# Substitutions in an antibody against a Paraburkholderia OB-fold protein

The target is an OB-fold nucleic acid binding domain-containing protein from Paraburkholderia.

Target sequence: MIVLSSDEVVLRLEHIAREEGRHTFISGRLRVDAEYVGDMGQVYFRVNGVGALRNAVIRAIDEARLNQTMMV

Starting antibody Fv, numbered sequentially along each chain: VH: EVQLLESGGGLVQPGGSLRLSCAASGFTFSNYAMNWVRQAPGKGLEWVSSIDDLLGNTYYADSLKGRFTISRDNSKNTLYLQMNSLRAEDTAVYYCARGNHFELEIWGQGTLVTVSS VL: QSVLTQPPSASGTPGQRVTISCTGTSSNIGAYNDVSWYQQLPGTAPKLLIYGNNRRASGVPNRFSGSKSGTSASLAISGLRSEDFADYYCGTWDFSRIATVFGGGTRLEIK

Here is the predicted structure of the unmutated complex.
Amino acid sequence: MIVLSSDEVVLRLEHIAREEGRHTFISGRLRVDAEYVGDMGQVYFRVNGVGALRNAVIRAIDEARLNQTMMV
Amino acid sequence: EVQLLESGGGLVQPGGSLRLSCAASGFTFSNYAMNWVRQAPGKGLEWVSSIDDLLGNTYYADSLKGRFTISRDNSKNTLYLQMNSLRAEDTAVYYCARGNHFELEIWGQGTLVTVSS
Amino acid sequence: QSVLTQPPSASGTPGQRVTISCTGTSSNIGAYNDVSWYQQLPGTAPKLLIYGNNRRASGVPNRFSGSKSGTSASLAISGLRSEDFADYYCGTWDFSRIATVFGGGTRLEIK
């Protein structure tokens, strides 16, 4: 099992979204949508439907990891 | 062409174990969450287990009560389901499916598991 | 009991329109979430029909459409054809159960 840091997860989300236009990641109660916006040349994130900057996405993934470990 | 091919099904006695495999081709396997879904004869679809692509988190239907383990080997483009303590109610066709947990984009043809004395 | 509720059967005649409902809760269909629909022809594996609530999968004719409102989703099939005889399932993620959930399936018959 390869364990990615939360920052590496976000980099991976960006890569997939750029390649495929969009990608949705689900972890427990967390939903992260990544969408490539061609006009801006950027990947736009939503955390549970709310627009989020990169650091907020990283924190959301960190929180999901902690909750998953404690609950399982 | 994107393909999923399940194998490892067969006849097994109650209390036995079986490992299912799903060979993936035609896409970057490590980019996708993977799922097992089963269908008992004449019944509807029942989700069994999922493993995500980015964190490796695993999820299981409550009905399994810790008897099944999902895993993946990204270097072999293969998904696994280890089934232990099998019961008659586990008899079903087991499908491998690619996709995030609510959007199962690609399905295999399924492999039949029969649990019978 | 299925978490999502579908009628066990539906029917129509060739050329008509039929809808199949899928009723859930605030933890699944009613959340910030997508509903998918799957078609299973007799003796075959399921295939994705509708994703993202209302988007057709590749190769799916435009006579299939989906919608979502509140805690319910609907699949509509217009211009019914004999090849539409199949079982239809809705599915989504449940954020409370931490589980993928399906409807019980609807058997569509063409008279």
């Amino acid at each position: 099992m390869i364990v990615l840091s939360s920052d590496e997860v976000v980099l991976r989300l960006e890569h997939i979204a750029r390649e495929e236009g969009r990608h949705t990641f689900i972890s427990g109660r967390l939903r992260v949508d990544a969408e490539y916006v061609g006009d801006m040349g950027q990947v736009y994130f939503r955390v549970n439907g709310v627009g989020a900057l990169r650091n907020a996405v990283i924190r959301a993934i960190d929180e999901a990891r902690l909750n998953q470990t404690m609950m399982v | 062409e994107v393909q999923l091919l399940e194998s490892g099904g067969g006849l097994v006695q109650p209390g036995g174990s079986l490992r299912l495999s799903c060979a993936a081709s035609g896409f970057t396997f490590s980019n996708y969450a993977m799922n097992w879904v089963r269908q008992a004869p004449g019944k509807g679809l029942e989700w069994v287990s999922s493993i995500d692509d980015l964190l490796g988190n695993t999820y299981y239907a409550d009905s399994l009560k810790g008897r099944f383990t999902i895993s993946r080997d990204n270097s072999k483009n293969t998904l696994y389901l280890q089934m232990n303590s099998l019961r008659a109610e586990d008899t079903a066709v087991y499908y491998c499916a690619r996709g995030n947990h609510f959007e199962l984009e690609i399905w295999g043809q399924g492999t039949l598991v029969t649990v019978s004395s | 009991q299925s978490v999502l509720t579908q009628p066990p059967s539906a029917s129509g005649t060739p050329g008509q329109r039929v809808t199949i409902s899928c009723t859930g809760t605030s933890s699944n269909i009613g959340a910030y979430n997508d509903v998918s629909w799957y078609q299973q022809l007799p003796g075959t594996a399921p295939k994705l029909l509708i994703y993202g609530n209302n988007r057709r999968a590749s190769g799916v004719p435009n006579r299939f459409s989906g919608s979502k409102s509140g805690t319910s989703a609907s699949l509509a099939i217009s211009g019914l054809r004999s090849e539409d005889f199949a079982d239809y399932y809705c599915g989504t993620w449940d954020f409370s159960r931490i589980a993928t959930v399906f409807g019980g399936g609807t058997r569509l018959e063409i008279k």

All structures and binding outcomes here are computed predictions, with no measurements behind them.

## Heavy-chain S30D, D53L, N57H and Y59W

Q: Heavy-chain S30 grazes target R12, while D53, N57 and Y59 hydrogen-bond to target H23, S27 and S27/G28, respectively. What is the likely effect of these substitutions?

A: Likely a loss in binding. Heavy-chain D30 gains a backbone hydrogen bond to target R12, but L53, H57 and W59 lose their predecessors' bonds, which probably costs more.

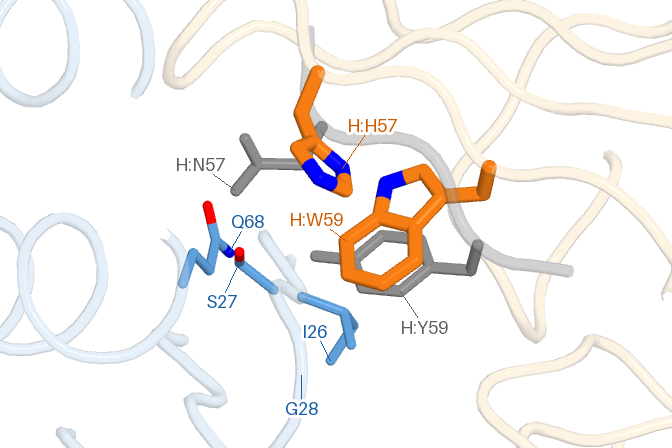
Heavy-chain Y59W and N57H near target S27, G28 and Q68, with old side chains gray, new ones orange and target residues blue. In every panel, a dashed line is a polar contact in that particular model; only those that persist from model to model count as bonds in the text.

## Heavy-chain S30I, Y32R, D53K and Y59F

Q: Heavy-chain Y32 hydrogen-bonds to target E20, and the other three residues are those just tested. Is predicted binding impaired?

A: Yes, severely, and no reliable complex emerges. Removing the hydroxyl of heavy-chain Y59 and adding positive charge may contribute, but no contacts are available to check.

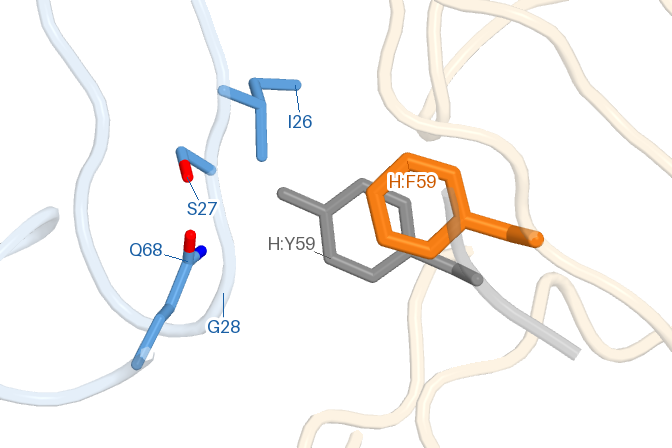
Heavy-chain Y59F near target S27 and G28.

## Heavy-chain D53F, Y59N and H101E; light-chain D34R

Q: Besides heavy-chain D53 and Y59, this variant alters heavy-chain H101, which bonds to the backbone of target I26, and light-chain D34, which forms a salt bridge with target R31. Would it be expected to bind any differently from the starting design?

A: Yes, far more weakly, with no dependable pose. Putting arginine opposite target R31 plausibly turns attraction into repulsion.

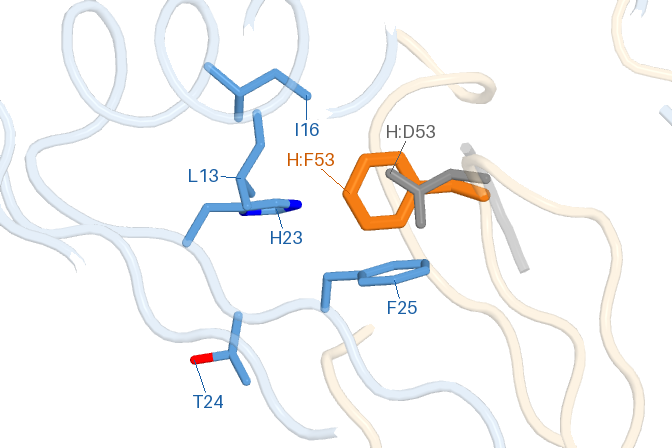
Heavy-chain D53F near target H23 and F25.

## Heavy-chain N31I and L55M

Q: Heavy-chain N31 hydrogen-bonds to target R12 and touches I16, while heavy-chain L55 rests against target V9, F25 and R65. Is this variant predicted to bind more tightly?

A: No, about as tightly, so the starting design stays. Heavy-chain I31 keeps only the I16 contact, and M55, another flexible hydrophobic residue, keeps leucine's partners. The bond to target R12 seems dispensable here.

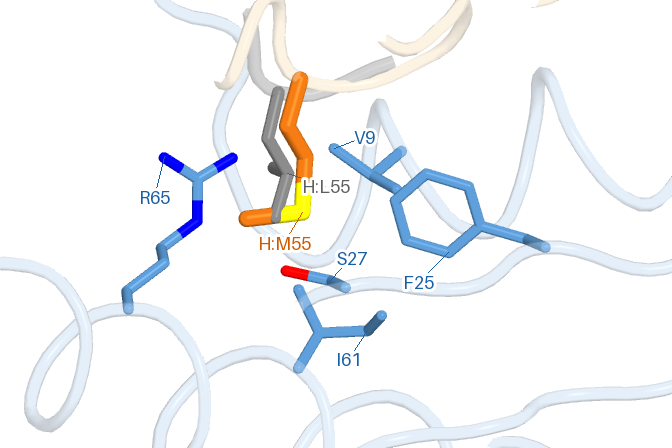
Heavy-chain L55M near target V9, F25 and R65.

## Heavy-chain D53H and H101Y; light-chain A57P and F95Y

Q: Heavy-chain D53 and H101 bond to target H23 and I26. Light-chain F95 lies against target R29, and light-chain A57 has no lasting contact. What is the likely effect?

A: Likely a large gain, and all four substitutions carry forward. Heavy-chain H53 both bonds to and packs against target H23, while light-chain Y95 adds a backbone bond to target R29. Heavy-chain Y101 keeps only its packing, and light-chain P57 makes no steady contact. The added interactions may explain the gain, though none is tested alone.

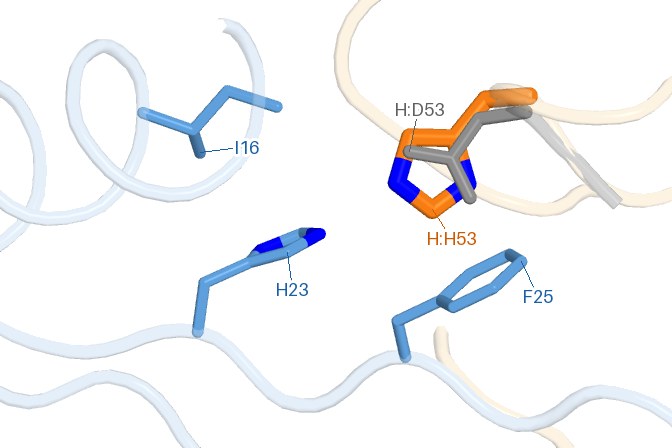
Heavy-chain D53H near target H23 and F25.

## Heavy-chain N57T and F102T

Q: Heavy-chain N57 bonds to target S27 and touches Q68, and heavy-chain F102 covers target T24, I26 and R31. Is predicted binding impaired relative to the best design so far?

A: Not at all; it is enhanced, and both substitutions stay. Heavy-chain T57 hydrogen-bonds to target Q68 instead, while T102 only brushes I26. The contacts do not readily explain the gain.

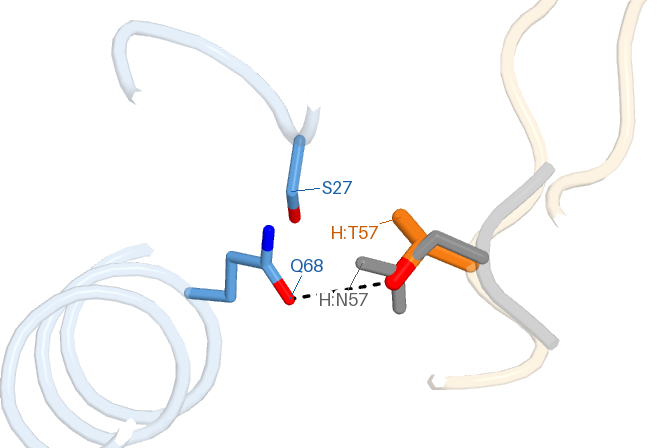
Heavy-chain N57T near target S27 and Q68.

## Heavy-chain N31D and T57Y; light-chain D34W and S96R

Q: Heavy-chain N31 touches target I16, and T57 bonds to target Q68. Light-chain D34 pairs with target R31, and S96 grazes target R29. Would these substitutions change predicted binding?

A: Yes, it is much weaker, and the complex cannot be placed reliably. Losing the salt bridge and adding bulky side chains are possible causes.

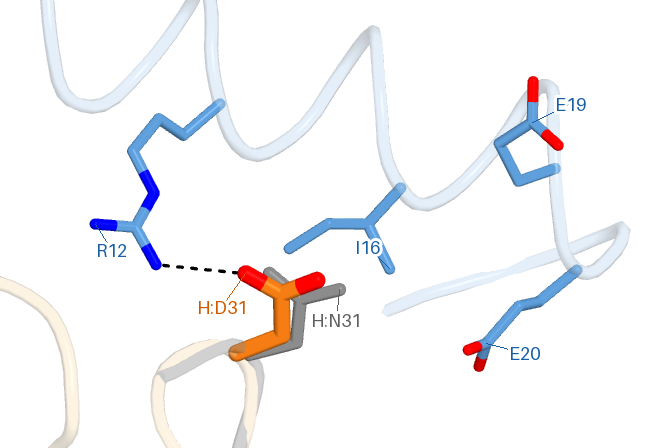
Heavy-chain N31D near target R12, I16, E19 and E20.

## Heavy-chain A33P, T57N and Y101F; light-chain T100V

Q: Heavy-chain T57 bonds to target Q68, and Y101 leans on target I26. Heavy-chain A33 and light-chain T100 have no steady contacts. Is this variant predicted to bind more tightly than the best design so far?

A: Yes, more tightly, and all four substitutions are kept. Heavy-chain N57 regains target S27, and F101 still meets I26, a nonpolar partner that needs no hydroxyl. Light-chain W93 gains packing on target G28. Heavy-chain P33 and light-chain V100 could help only indirectly.

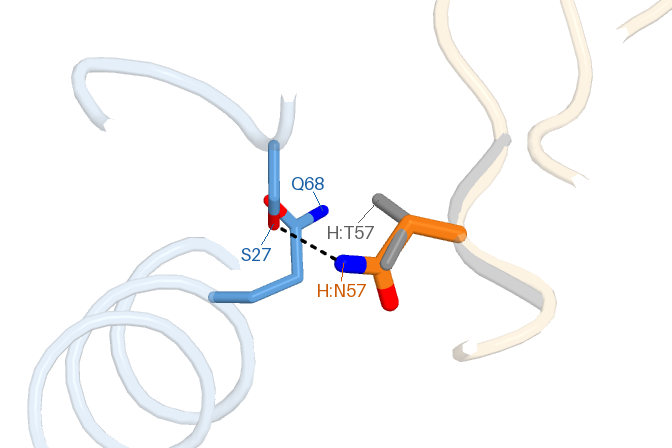
Heavy-chain T57N near target S27 and Q68.

## Heavy-chain H53T and L54Y; light-chain N33Y and I98Y

Q: Heavy-chain H53 engages target H23 and F25, and L54 nestles among target V9, R12, L13 and F25. Light-chain N33 grazes target R31, and I98 touches target G28 and M71. What is the likely effect?

A: Likely a large loss, with no trustworthy pose. Tyrosine may be too bulky for the site that heavy-chain L54 fills.

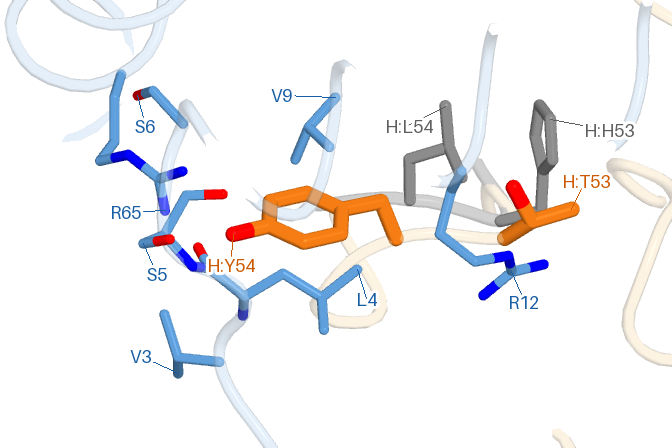
Heavy-chain L54Y and H53T, laid onto the earlier design's pose, near target V9, R12 and R65.

## Heavy-chain L54R; light-chain Y32I, W93E and I98T

Q: Besides heavy-chain L54 and light-chain I98, this variant replaces light-chain Y32, against target R31, N48 and G49, and light-chain W93, which touches target I26 and bonds to G28. Is predicted binding impaired?

A: Yes, badly, and no convincing complex forms. Charges probably suit these largely nonpolar contacts poorly.

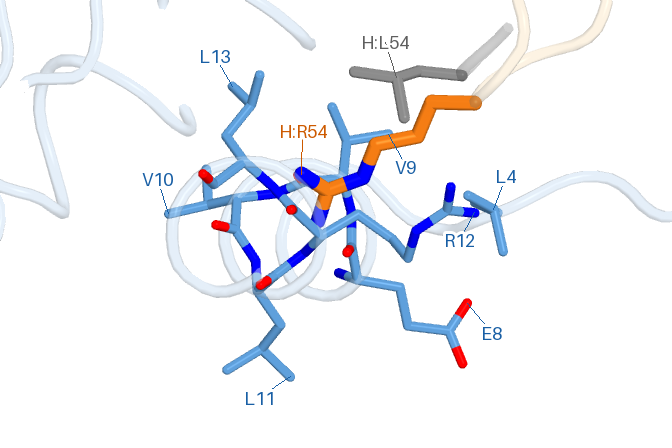
Heavy-chain L54R, laid onto the earlier design's pose, near target V9, R12 and L13.

## Heavy-chain N31I and Y59N; light-chain W93L and Y95M

Q: Heavy-chain N31 bonds to target R12. Heavy-chain Y59 and light-chain W93 bond to the target's G28 backbone, and light-chain Y95 engages target R29 and R31. Would this variant be expected to bind differently?

A: Yes, far more weakly. Both G28 bonds vanish, and light-chain M95 holds only target R29. Since heavy-chain N31I was tolerated earlier, the lost aromatics are likelier causes.

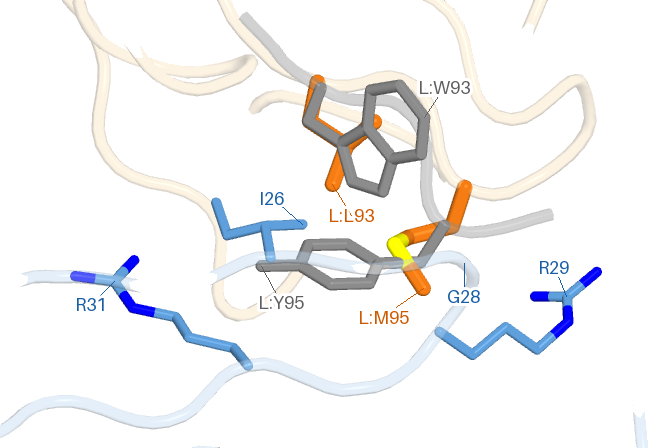
Light-chain Y95M and W93L near target I26, G28, R29 and R31.

## Light-chain Y32E and N33S

Q: Light-chain Y32 lies across target R31, N48 and G49, while N33 skims target R31. Is this variant predicted to bind more tightly?

A: No, less tightly. Neither new residue holds a contact, and light-chain Y95 loses target R31. A ring's broad surface apparently serves better here than another negative charge.

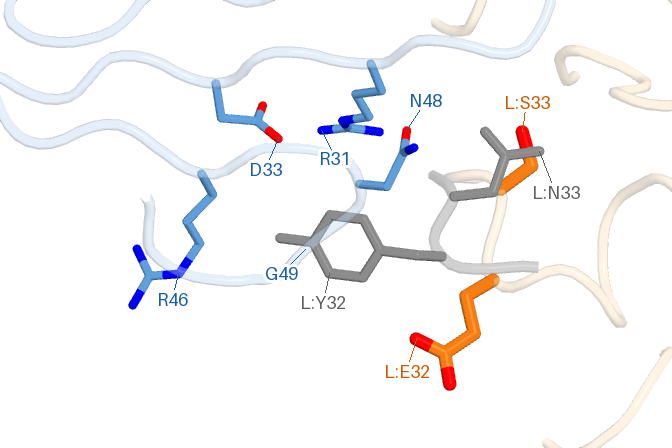
Light-chain Y32E and N33S near target R31, N48 and G49.

## Heavy-chain N57I and N100L

Q: Heavy-chain N57 bonds to target S27, and heavy-chain N100 touches target T24. What is the likely effect?

A: Likely a large loss. Heavy-chain L100 additionally reaches target I26, but I57 only packs against Q68. Position 57 may need a hydrogen bond, as asparagine and threonine both supply, though N100L could share the blame.

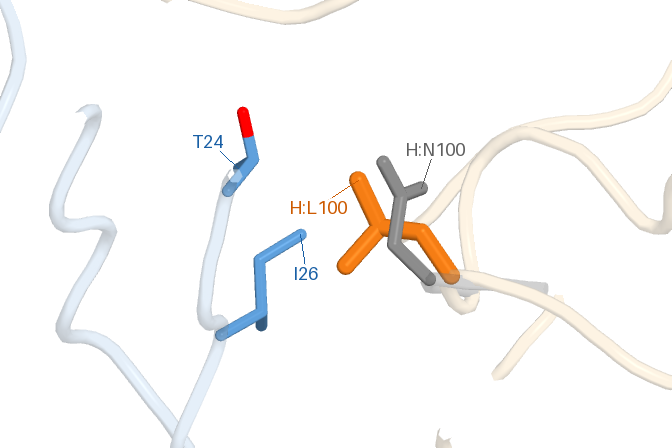
Heavy-chain N100L near target T24 and I26.

## Heavy-chain L55F; light-chain Y32F, D34G and Y95P

Q: Heavy-chain L55 meets target F25, I61 and R65. Light-chain Y32, D34 and Y95 surround target R31, with Y95 also bonding to R29. Is predicted binding impaired?

A: Yes, greatly. Heavy-chain F55 touches more of the target, but light-chain F32 loses target G49, G34 loses the salt bridge and P95 loses the backbone bond. Extra packing seems unable to offset these losses.

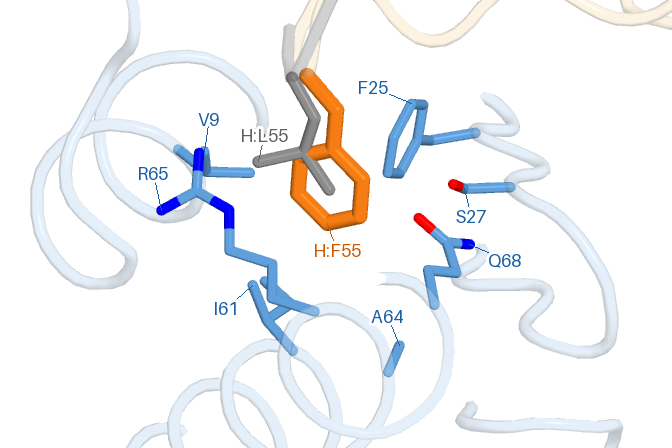
Heavy-chain L55F near target V9, F25, I61 and R65.

## Heavy-chain L55R and Y59D

Q: Heavy-chain L55 sits by target F25, I61 and R65, and Y59 bonds to target G28. Would these substitutions change predicted binding?

A: Yes, it is far weaker, without a credible pose. Arginine may be repelled by target R65, and aspartate is probably too short to replace tyrosine.

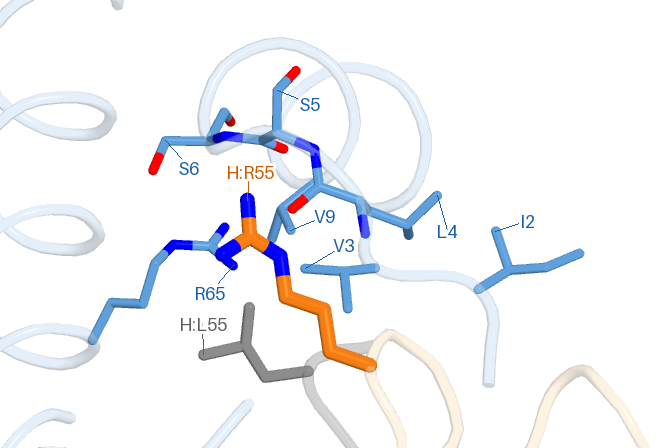
Heavy-chain L55R, laid onto the earlier design's pose, near target V9 and R65.

## Heavy-chain Y32I, F101L and T102S; light-chain I98E

Q: Heavy-chain Y32 bonds to target E20, F101 rests on target I26, and T102 brushes it. Light-chain I98 touches target G28 and M71. Is this variant predicted to bind more tightly?

A: No, less tightly. Heavy-chain L101 and S102 keep similar contacts, and light-chain E98 gains a salt bridge to target R29. Losing the E20 and M71 contacts, along with the backbone bond of light-chain Y95, may outweigh that gain.

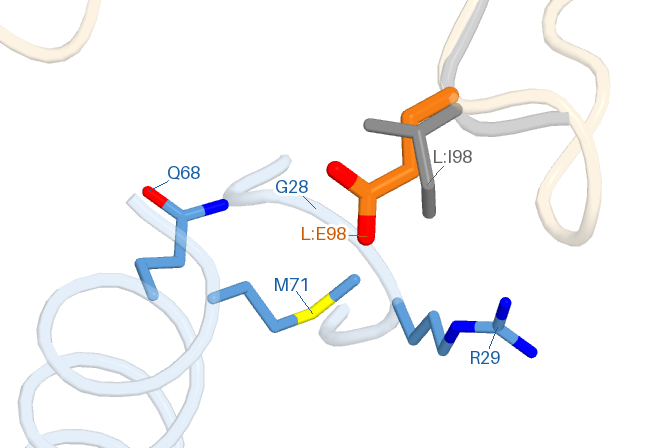
Light-chain I98E near target G28, R29 and M71.

## What this target wants from a binder

The best design carries heavy-chain A33P, D53H, H101F and F102T with light-chain A57P, F95Y and T100V. It is predicted to bind far better than the start, with a confidently modelled interface.

Final sequence: VH: EVQLLESGGGLVQPGGSLRLSCAASGFTFSNYPMNWVRQAPGKGLEWVSSIDHLLGNTYYADSLKGRFTISRDNSKNTLYLQMNSLRAEDTAVYYCARGNFTELEIWGQGTLVTVSS VL: QSVLTQPPSASGTPGQRVTISCTGTSSNIGAYNDVSWYQQLPGTAPKLLIYGNNRRPSGVPNRFSGSKSGTSASLAISGLRSEDFADYYCGTWDYSRIAVVFGGGTRLEIK

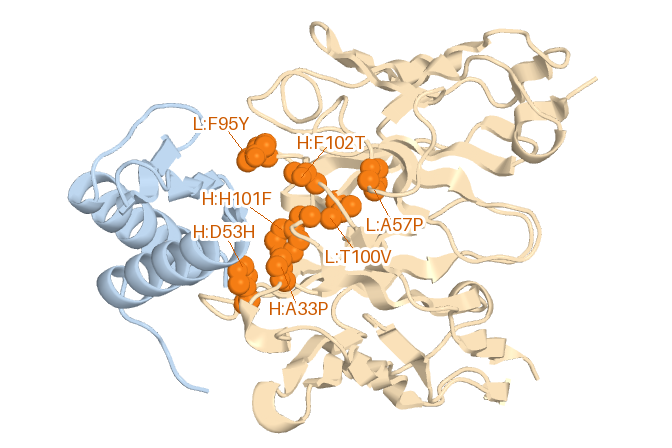
The final complex, with the target pale blue, the binder pale orange and side chains that differ from the start as orange spheres.

Because substitutions came in groups, individual preferences remain inferences. On the heavy chain, the predictions favor histidine at 53 against target H23, medium-sized hydrophobic residues at 54 and 55 around target F25, and a small hydrogen-bonding residue at 57. They also favor tyrosines at 32 and 59 for target E20 and G28, and an aromatic ring at 101 on target I26.

On the light chain, they favor aspartate at 34 opposite target R31, aromatics at 32, 93 and 95 around target G28, R29 and R31, and isoleucine at 98 near target M71.

The predictions disfavor charges at heavy-chain 54 and 55, loss of the R31 salt bridge, and trading hydrogen bonds for extra bulk.